# Minibinder substitutions against PknB

The target is the serine/threonine-protein kinase PknB from Actinomycetes.

Target sequence: GVQVPDVRGQSSADAIATLQNRGFKIRTLQKPDSTIPPDHVIGTDPAANTSVSAGDEITVNVSTGPEQREIPDVSTLTYAEAVKKLTAAGFGRFKQANSPSTPELVGKVIGTNPPANQTSAITNVVIIIVGSG

Starting binder sequence: SDEEALRALVARLRAMFRELYRRMERGDLSEEEVEAALERMKQMVIAFLDENPGLSQDSIAALSEFLAENKEAFMEEFKRRQSQ

Predicted complex (target, then binder):
């Protein structure tokens, strides 16, 4: 048998060339991945270092990058309400920042970074900006 | 108390992750089942925040980070096993 080369982390083009040079047939599938950059290889099926027949088809799983979501508008909410809404939208990492605000907004969210309605990777930290008066 | 309720939620989430690891070790866990379980955990956190409006900002941040870290660790191992 022939061993599948380990092409994880390579660009899709480099991985395909490597596998084709070994005589394999190539199929690509696109999948989101939280750590592998877009257009880079998450892994193969069969996995690296598996013994297979010459000419076998290898599926190359190619990252599309982390899943992306639009940041919802959480202005005027409490911090807890903002976390709830952002969590429902798929985001999971938060930091608080404080910024001067009108007295009505003391203790309330005045915005986020990245801002509302911007698309962001769900693995990114969303800074929740709270009014300090 | 809010802190008692938080500890109970964290214990439930830890148990859910332990069960996911057991199923993964048996080869009895699909991508779809992982996604459903993670979605269920997210909904549990959302419901908990609704039920405990007095929870401090520090406790909310810790809960969110706990879930994010455990999801990342589990997904890293799950992807590693699928590539073998």
């Amino acid at each position: 048998g022939v061993q599948v080369p380990d092409v994880r982390g390579q660009s899709s083009a480099d991985a395909i060339a490597t596998l084709q040079n070994r005589g394999f047939k190539i199929r690509t599938l696109q999948k989101p991945d939280s750590t592998i950059p877009p257009d880079h290889v998450i892994g193969t099926d069969p996995a690296a270092n598996t013994s297979v027949s010459a000419g076998d088809e290898i599926t190359v799983n190619v990252s599309t990058g982390p899943e992306q979501r639009e940041i919802p508008d959480v202005s005027t909410l409490t911090y807890a309400e903002a976390v709830k809404k952002l969590t429902a939208a798929g985001f999971g990492r938060f930091k608080q920042a404080n910024s001067p605000s009108t007295p009505e907004l003391v203790g309330k969210v005045i915005g986020t970074n990245p801002p509302a309605n911007q698309t962001s990777a769900i693995t990114n930290v969303v800074i929740i900006i709270v009014g300090s008066g | 108390s809010d802190e008692e309720a938080l500890r109970a939620l964290v214990a439930r989430l830890r148990a859910m992750f332990r069960e996911l690891y057991r199923r993964m070790e048996r080869g009895d866990l699909s991508e779809e089942e992982v996604e459903a379980a993670l979605e269920r955990m997210k909904q549990m956190v959302i419901a908990f925040l609704d039920e405990n409006p007095g929870l401090s900002q520090d406790s909310i941040a810790a809960l969110s980070e706990f879930l994010a870290e455990n999801k990342e660790a589990f997904m890293e191992e799950f992807k590693r096993r699928q590539s073998q």

All structures and outcomes described here were predicted by computation, and none was measured in an experiment.

## Binder helix 2

The I46V mutant was predicted to bind more weakly than the starting design. In the binder's second helix, I46 had rested against K84, T87 and A88 on a helix of the target. With valine there, the complex could not be modelled reliably. Valine is one carbon shorter and may have covered too little of this surface. The starting design remained the running best.

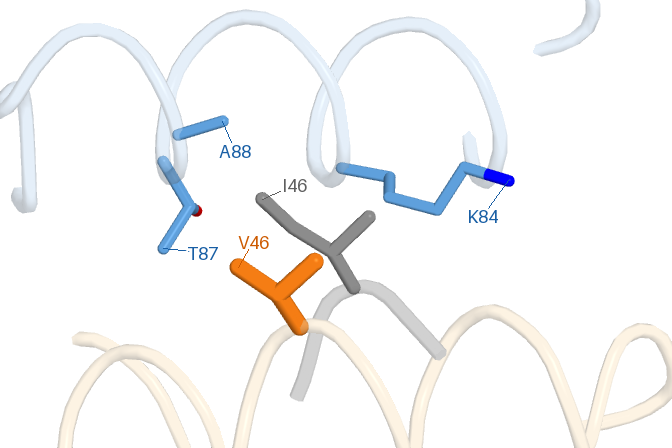
I46V beside target K84, T87 and A88, with the old side chain in gray, the new one in orange and the target's residues in blue. Here and below, any dashes link polar atoms that lie close in one sampled model; the description keeps to bonds found in a majority of the models.

E31M left the modelled interaction about as strong as before and was not kept. Binder E31, also in helix 2, had formed a salt bridge with target K31, whereas methionine found no stable partner. Elsewhere, a hydrogen bond involving the backbone appeared between binder Q82 and target R8. Either the salt bridge contributed little or the new bond made up for it.

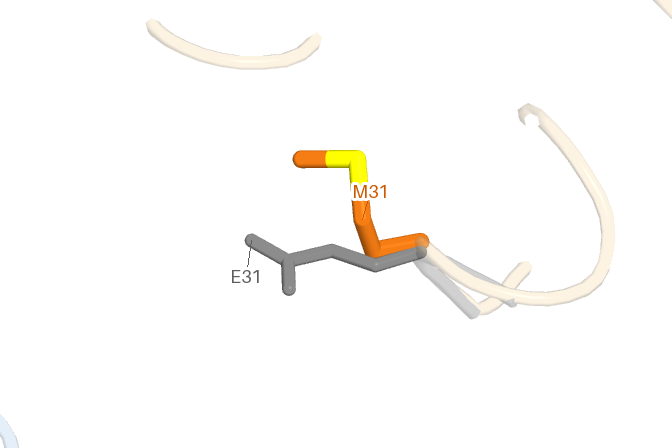
E31M, with the old binder laid onto the new pose and no target residue near enough to be drawn.

I46F was predicted to boost binding, and this mutant became the running best. Phenylalanine lay against the same target residues as isoleucine had: K84, T87 and A88. Its broad ring probably covered the lysine's hydrocarbon stem and the neighbouring methyl groups more fully. Binder Q57 also settled against target Q96, while binder E31 lost its salt bridge and binder D50 kept its charge pairing with target K84 but no longer nestled against it.

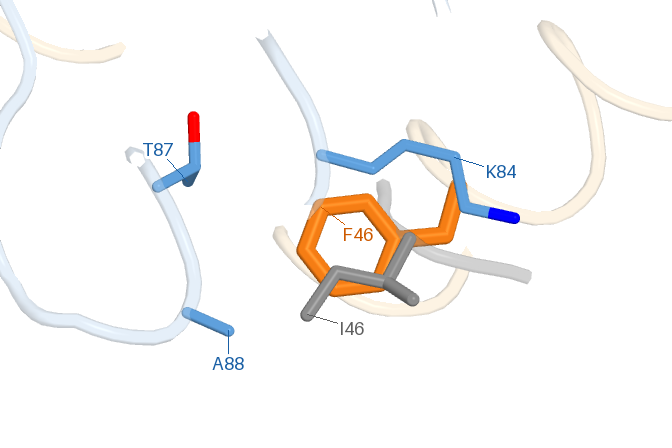
I46F with target K84, T87 and A88.

With F46R, the modelled interaction got much weaker. The ring's contacts with target K84, T87 and A88 gave way to a complex too uncertain to interpret. Arginine would bring a positive charge next to K84 while removing a nonpolar surface, and either could account for the loss. F46 stayed.

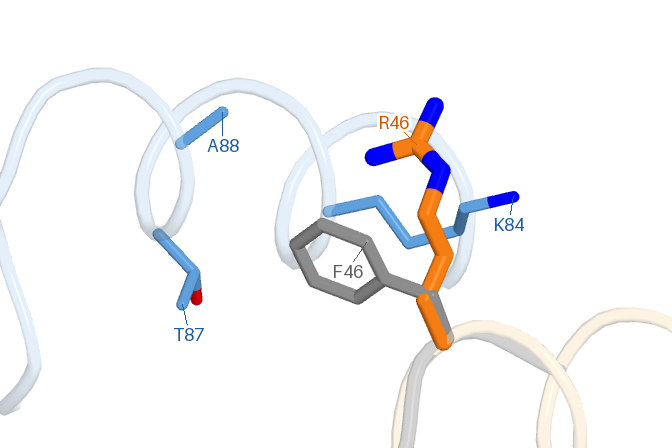
F46R laid onto the earlier design's pose, with target K84, T87 and A88.

D50I was predicted to be severely damaging and was dropped. One helical turn beyond F46, binder D50 had formed a salt bridge with target K84. Isoleucine cannot pair with that charge, and the mutant had no dependable placement on the target. This suggested that the tip of the lysine needed a different kind of partner from its stem.

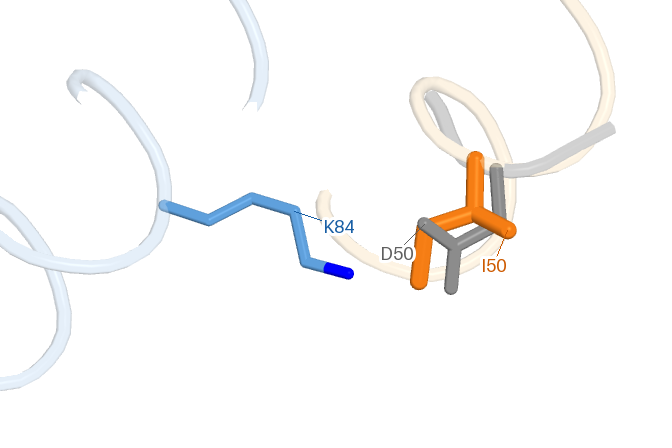
D50I laid onto the earlier design's pose, with target K84.

## Around target Y79 and K84

The I60L mutant was predicted to bind far more weakly than the running best. In the binder's third helix, I60 had fitted against a nonpolar patch made by target Y79, A80 and V83. Leucine has the same size and similar hydrophobicity, yet it yielded no trustworthy arrangement of the two chains. Because it branches one carbon farther from the backbone, the likely problem was shape. Isoleucine was retained.

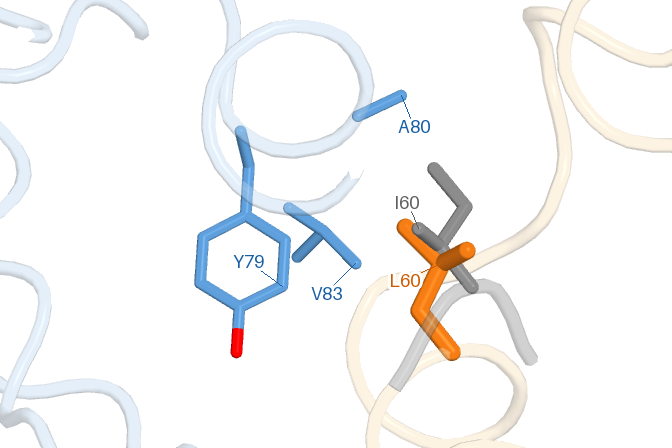
I60L with target Y79, A80 and V83.

D50F was predicted to diminish binding sharply and was also discarded. It removed the binder's salt bridge to target K84, and how the mutant would sit on the target was unresolved. An aromatic ring had suited position 46, beside the same lysine, but did not suit position 50. Since both hydrophobic replacements fared badly, loss of the acidic group was the simplest explanation, although added bulk could have contributed.

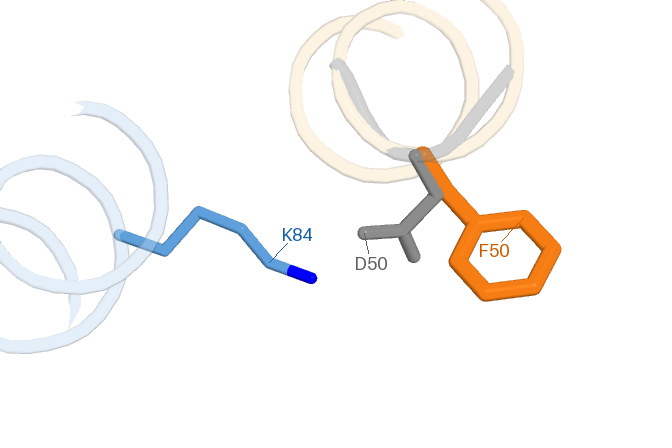
D50F laid onto the earlier design's pose, with target K84.

Q57P made the modelled interaction much stronger and joined I46F in the running best. Near the start of binder helix 3, Q57 had leaned on target Y79 and Q96 and hydrogen-bonded to Q96. Proline gave up that bond but stayed in contact with both residues. Farther along the helix, binder S64 gained a hydrogen bond to the backbone of target G92, and binder E69 lost a salt bridge with target R93. Proline is often well accommodated in a helix's first turn, so it may have steadied the backbone while offering Y79 a compact nonpolar ring. The contacts alone did not explain so large a gain.

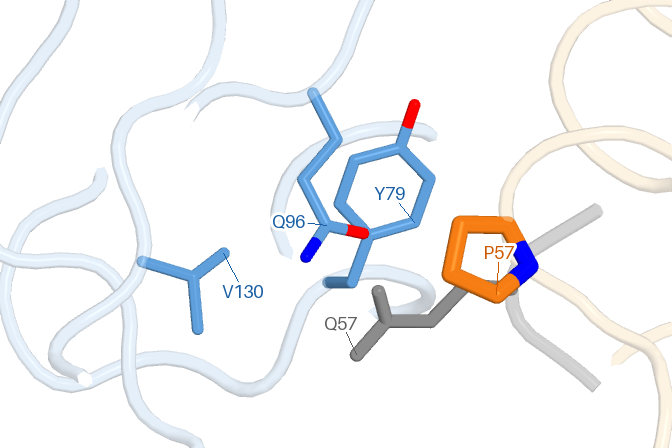
Q57P with target Y79, Q96 and V130.

For I60Q, the prediction was much weaker binding, and the running best did not change. Binder I60's contacts with target Y79, A80 and V83 were replaced by no credible binding arrangement. A polar amide is a poor match for such a patch. Taken with the leucine result, this implied that the site depended on isoleucine's shape as well as its nonpolar character.

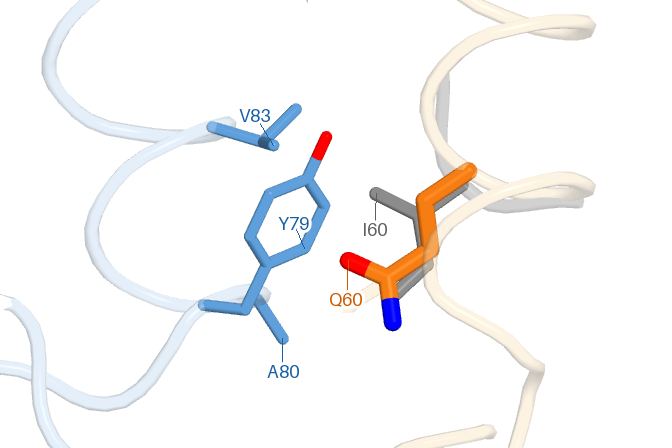
I60Q with target Y79, A80 and V83.

## Binder helix 3 along target G92 to F94

E65D weakened the modelled interaction and was set aside. In the running best, the backbone of binder E65 had hydrogen-bonded to the backbone of target G92. Aspartate only grazed G92, R93 and F94, and the bond from binder S64 to G92 disappeared too. The charge was unchanged, so the cause was probably geometric. Aspartate is shorter and less favorable in helices than glutamate, and may have shifted this stretch away from the target's loop.

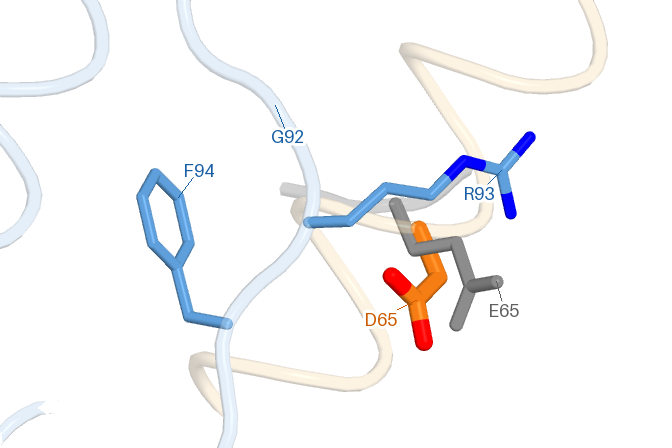
E65D with target G92, R93 and F94.

S64K was predicted to be highly damaging, so serine stayed. Binder S64 had tucked against target F94 while hydrogen-bonding to the backbone of G92. With lysine, no reliable model of the complex emerged. A long, charged side chain probably could not fit where the small hydroxyl-bearing one had lain so close to the target.

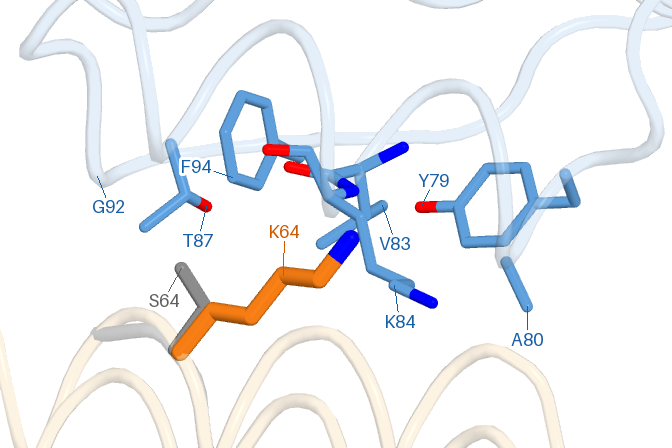
S64K laid onto the earlier design's pose, with target Y79, A80, V83, K84, T87, G92 and F94.

The A61N mutant was predicted to bind more tightly, and it became the running best, carrying I46F and Q57P with it. Binder A61 had simply touched target F94. Asparagine preserved that contact, reached target Y79 as well, and formed hydrogen bonds to Y79 and to the backbone of F94. Its short amide can both donate and accept hydrogen bonds, which appeared to suit a spot where a tyrosine lies next to the exposed backbone of a strand.

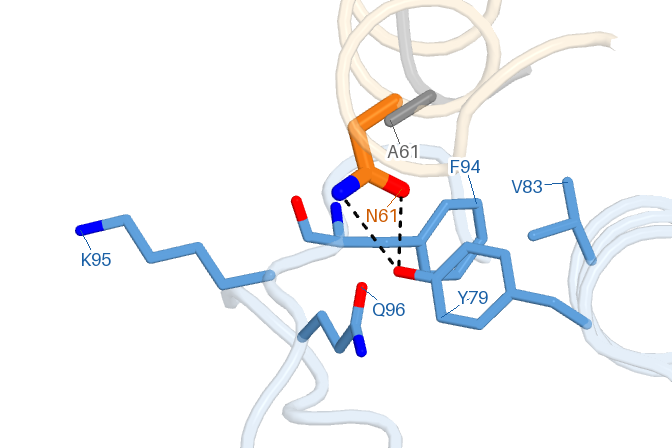
A61N with target Y79, V83, F94, K95 and Q96.

A68Q was predicted to be tolerated, with no clear gain, and was not carried forward. Alanine and glutamine at this position in binder helix 3 both lay against target G92. The longer side chain found no additional partner, which suggested that there was room here but little for an amide to do.

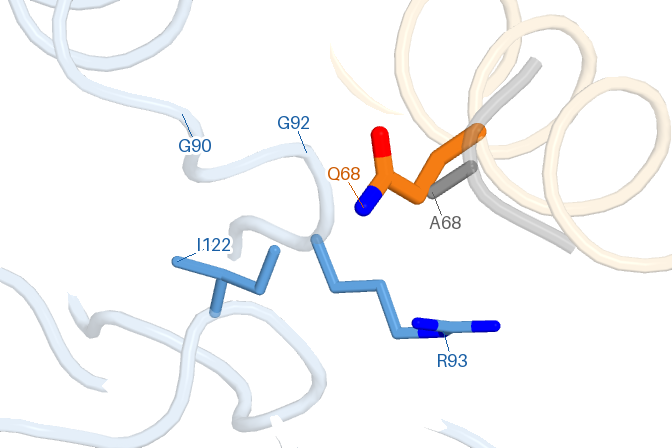
A68Q with target G90, G92, R93 and I122.

## The periphery and the T87 patch

Q84L made no appreciable difference to predicted binding and was left out. At the binder's C-terminal end, Q84 had only brushed target A47 and A48, and leucine made no lasting contact. A chain end is probably too mobile to hold a hydrophobic side chain against such a small surface.

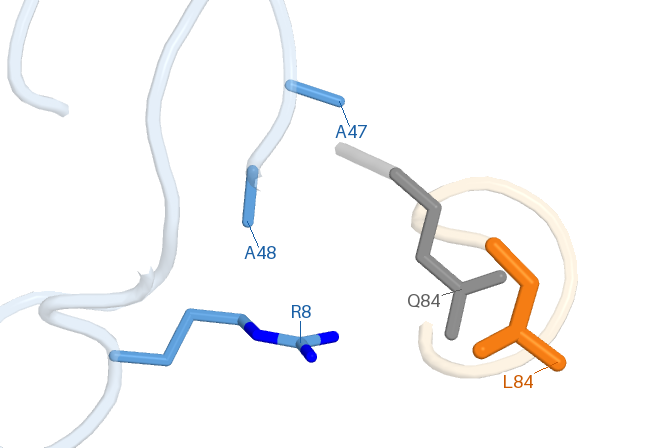
Q84L with target R8, A47 and A48.

With M24L, the strength of the modelled interaction was essentially unchanged. Neither methionine nor leucine at this position in binder helix 1 made steady contact with the target, consistent with a conservative substitution away from the interface. The running best kept M24.

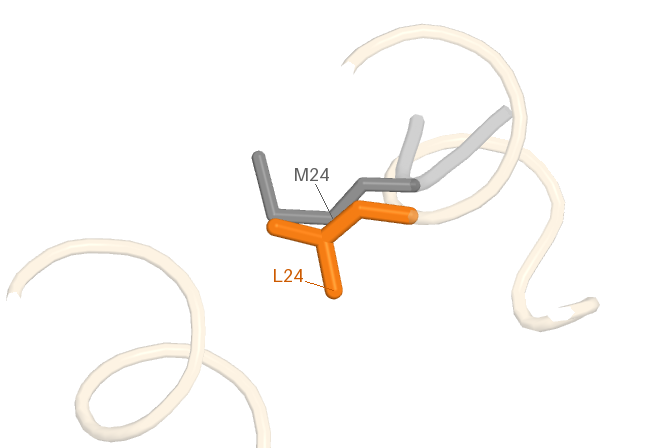
M24L, with no target residue near enough to be drawn.

E72N was likewise predicted to be tolerated without being advantageous, and it was not adopted. Binder E72, in helix 3, had formed a salt bridge with target R93. Asparagine did not engage the target consistently, but binder E65 took up a salt bridge with R93. The arginine thus seemed able to switch between nearby acidic partners, which may have masked the loss.

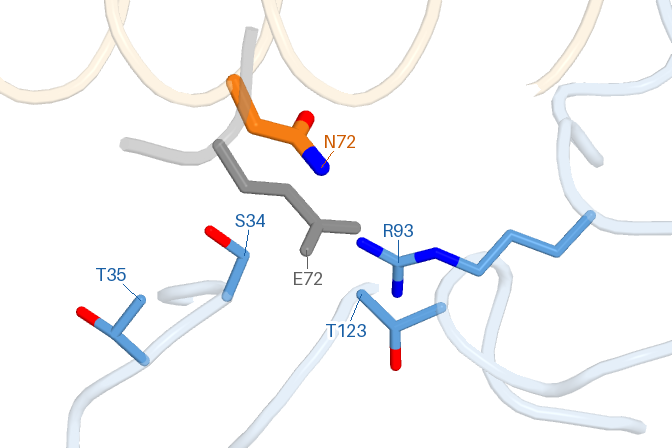
E72N with target S34, T35, R93 and T123.

F46Q was predicted to diminish binding, and phenylalanine was retained. Glutamine still lay against target K84 and T87 and added a hydrogen bond to the K84 backbone, but it lost the ring's contact with A88. Binder D50 drew against K84, and binder E65 contacted target R93 and formed a salt bridge with it. Meanwhile, binder S64 and E65 lost their hydrogen bonds to target G92, and binder A68 lost its contact there. The new polar interactions apparently did not compensate for reduced nonpolar coverage and a looser hold on that loop.

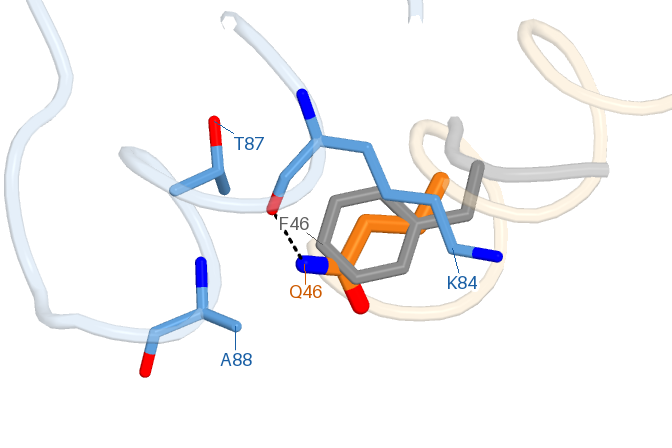
F46Q with target K84, T87 and A88.

## The complex as a whole

The best design overall was I46F/Q57P/A61N. It was predicted to bind far more tightly than the starting design, and its interface was modelled with confidence.

Final binder sequence: SDEEALRALVARLRAMFRELYRRMERGDLSEEEVEAALERMKQMVFAFLDENPGLSPDSINALSEFLAENKEAFMEEFKRRQSQ

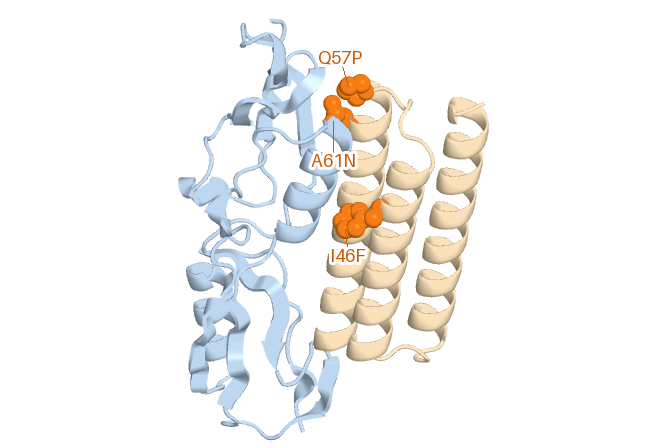
The whole final complex, with the target in pale blue, the binder in pale orange and the side chains that differ from the start as orange spheres.

The predictions favored a binder that covered the target helix from Y79 to A88 with well-fitted nonpolar side chains. Binder position 46 did best with phenylalanine over target K84, T87 and A88, and smaller, polar or positively charged alternatives were disfavored. Position 60 favored isoleucine against target Y79, A80 and V83, where even leucine was predicted to be very damaging. Proline was preferred to glutamine at position 57, beside target Y79 and Q96.

Around those contacts, the models favored precisely placed polar groups: aspartate at binder position 50 for target K84, asparagine at 61 for Y79 and the F94 backbone, and serine at 64 for the G92 backbone. They argued against hydrophobic residues at 50, a long charged residue at 64, and shortening glutamate to aspartate at 65. Binder positions 24, 31, 68, 72 and 84 each accepted the one substitution tried, with no predicted benefit.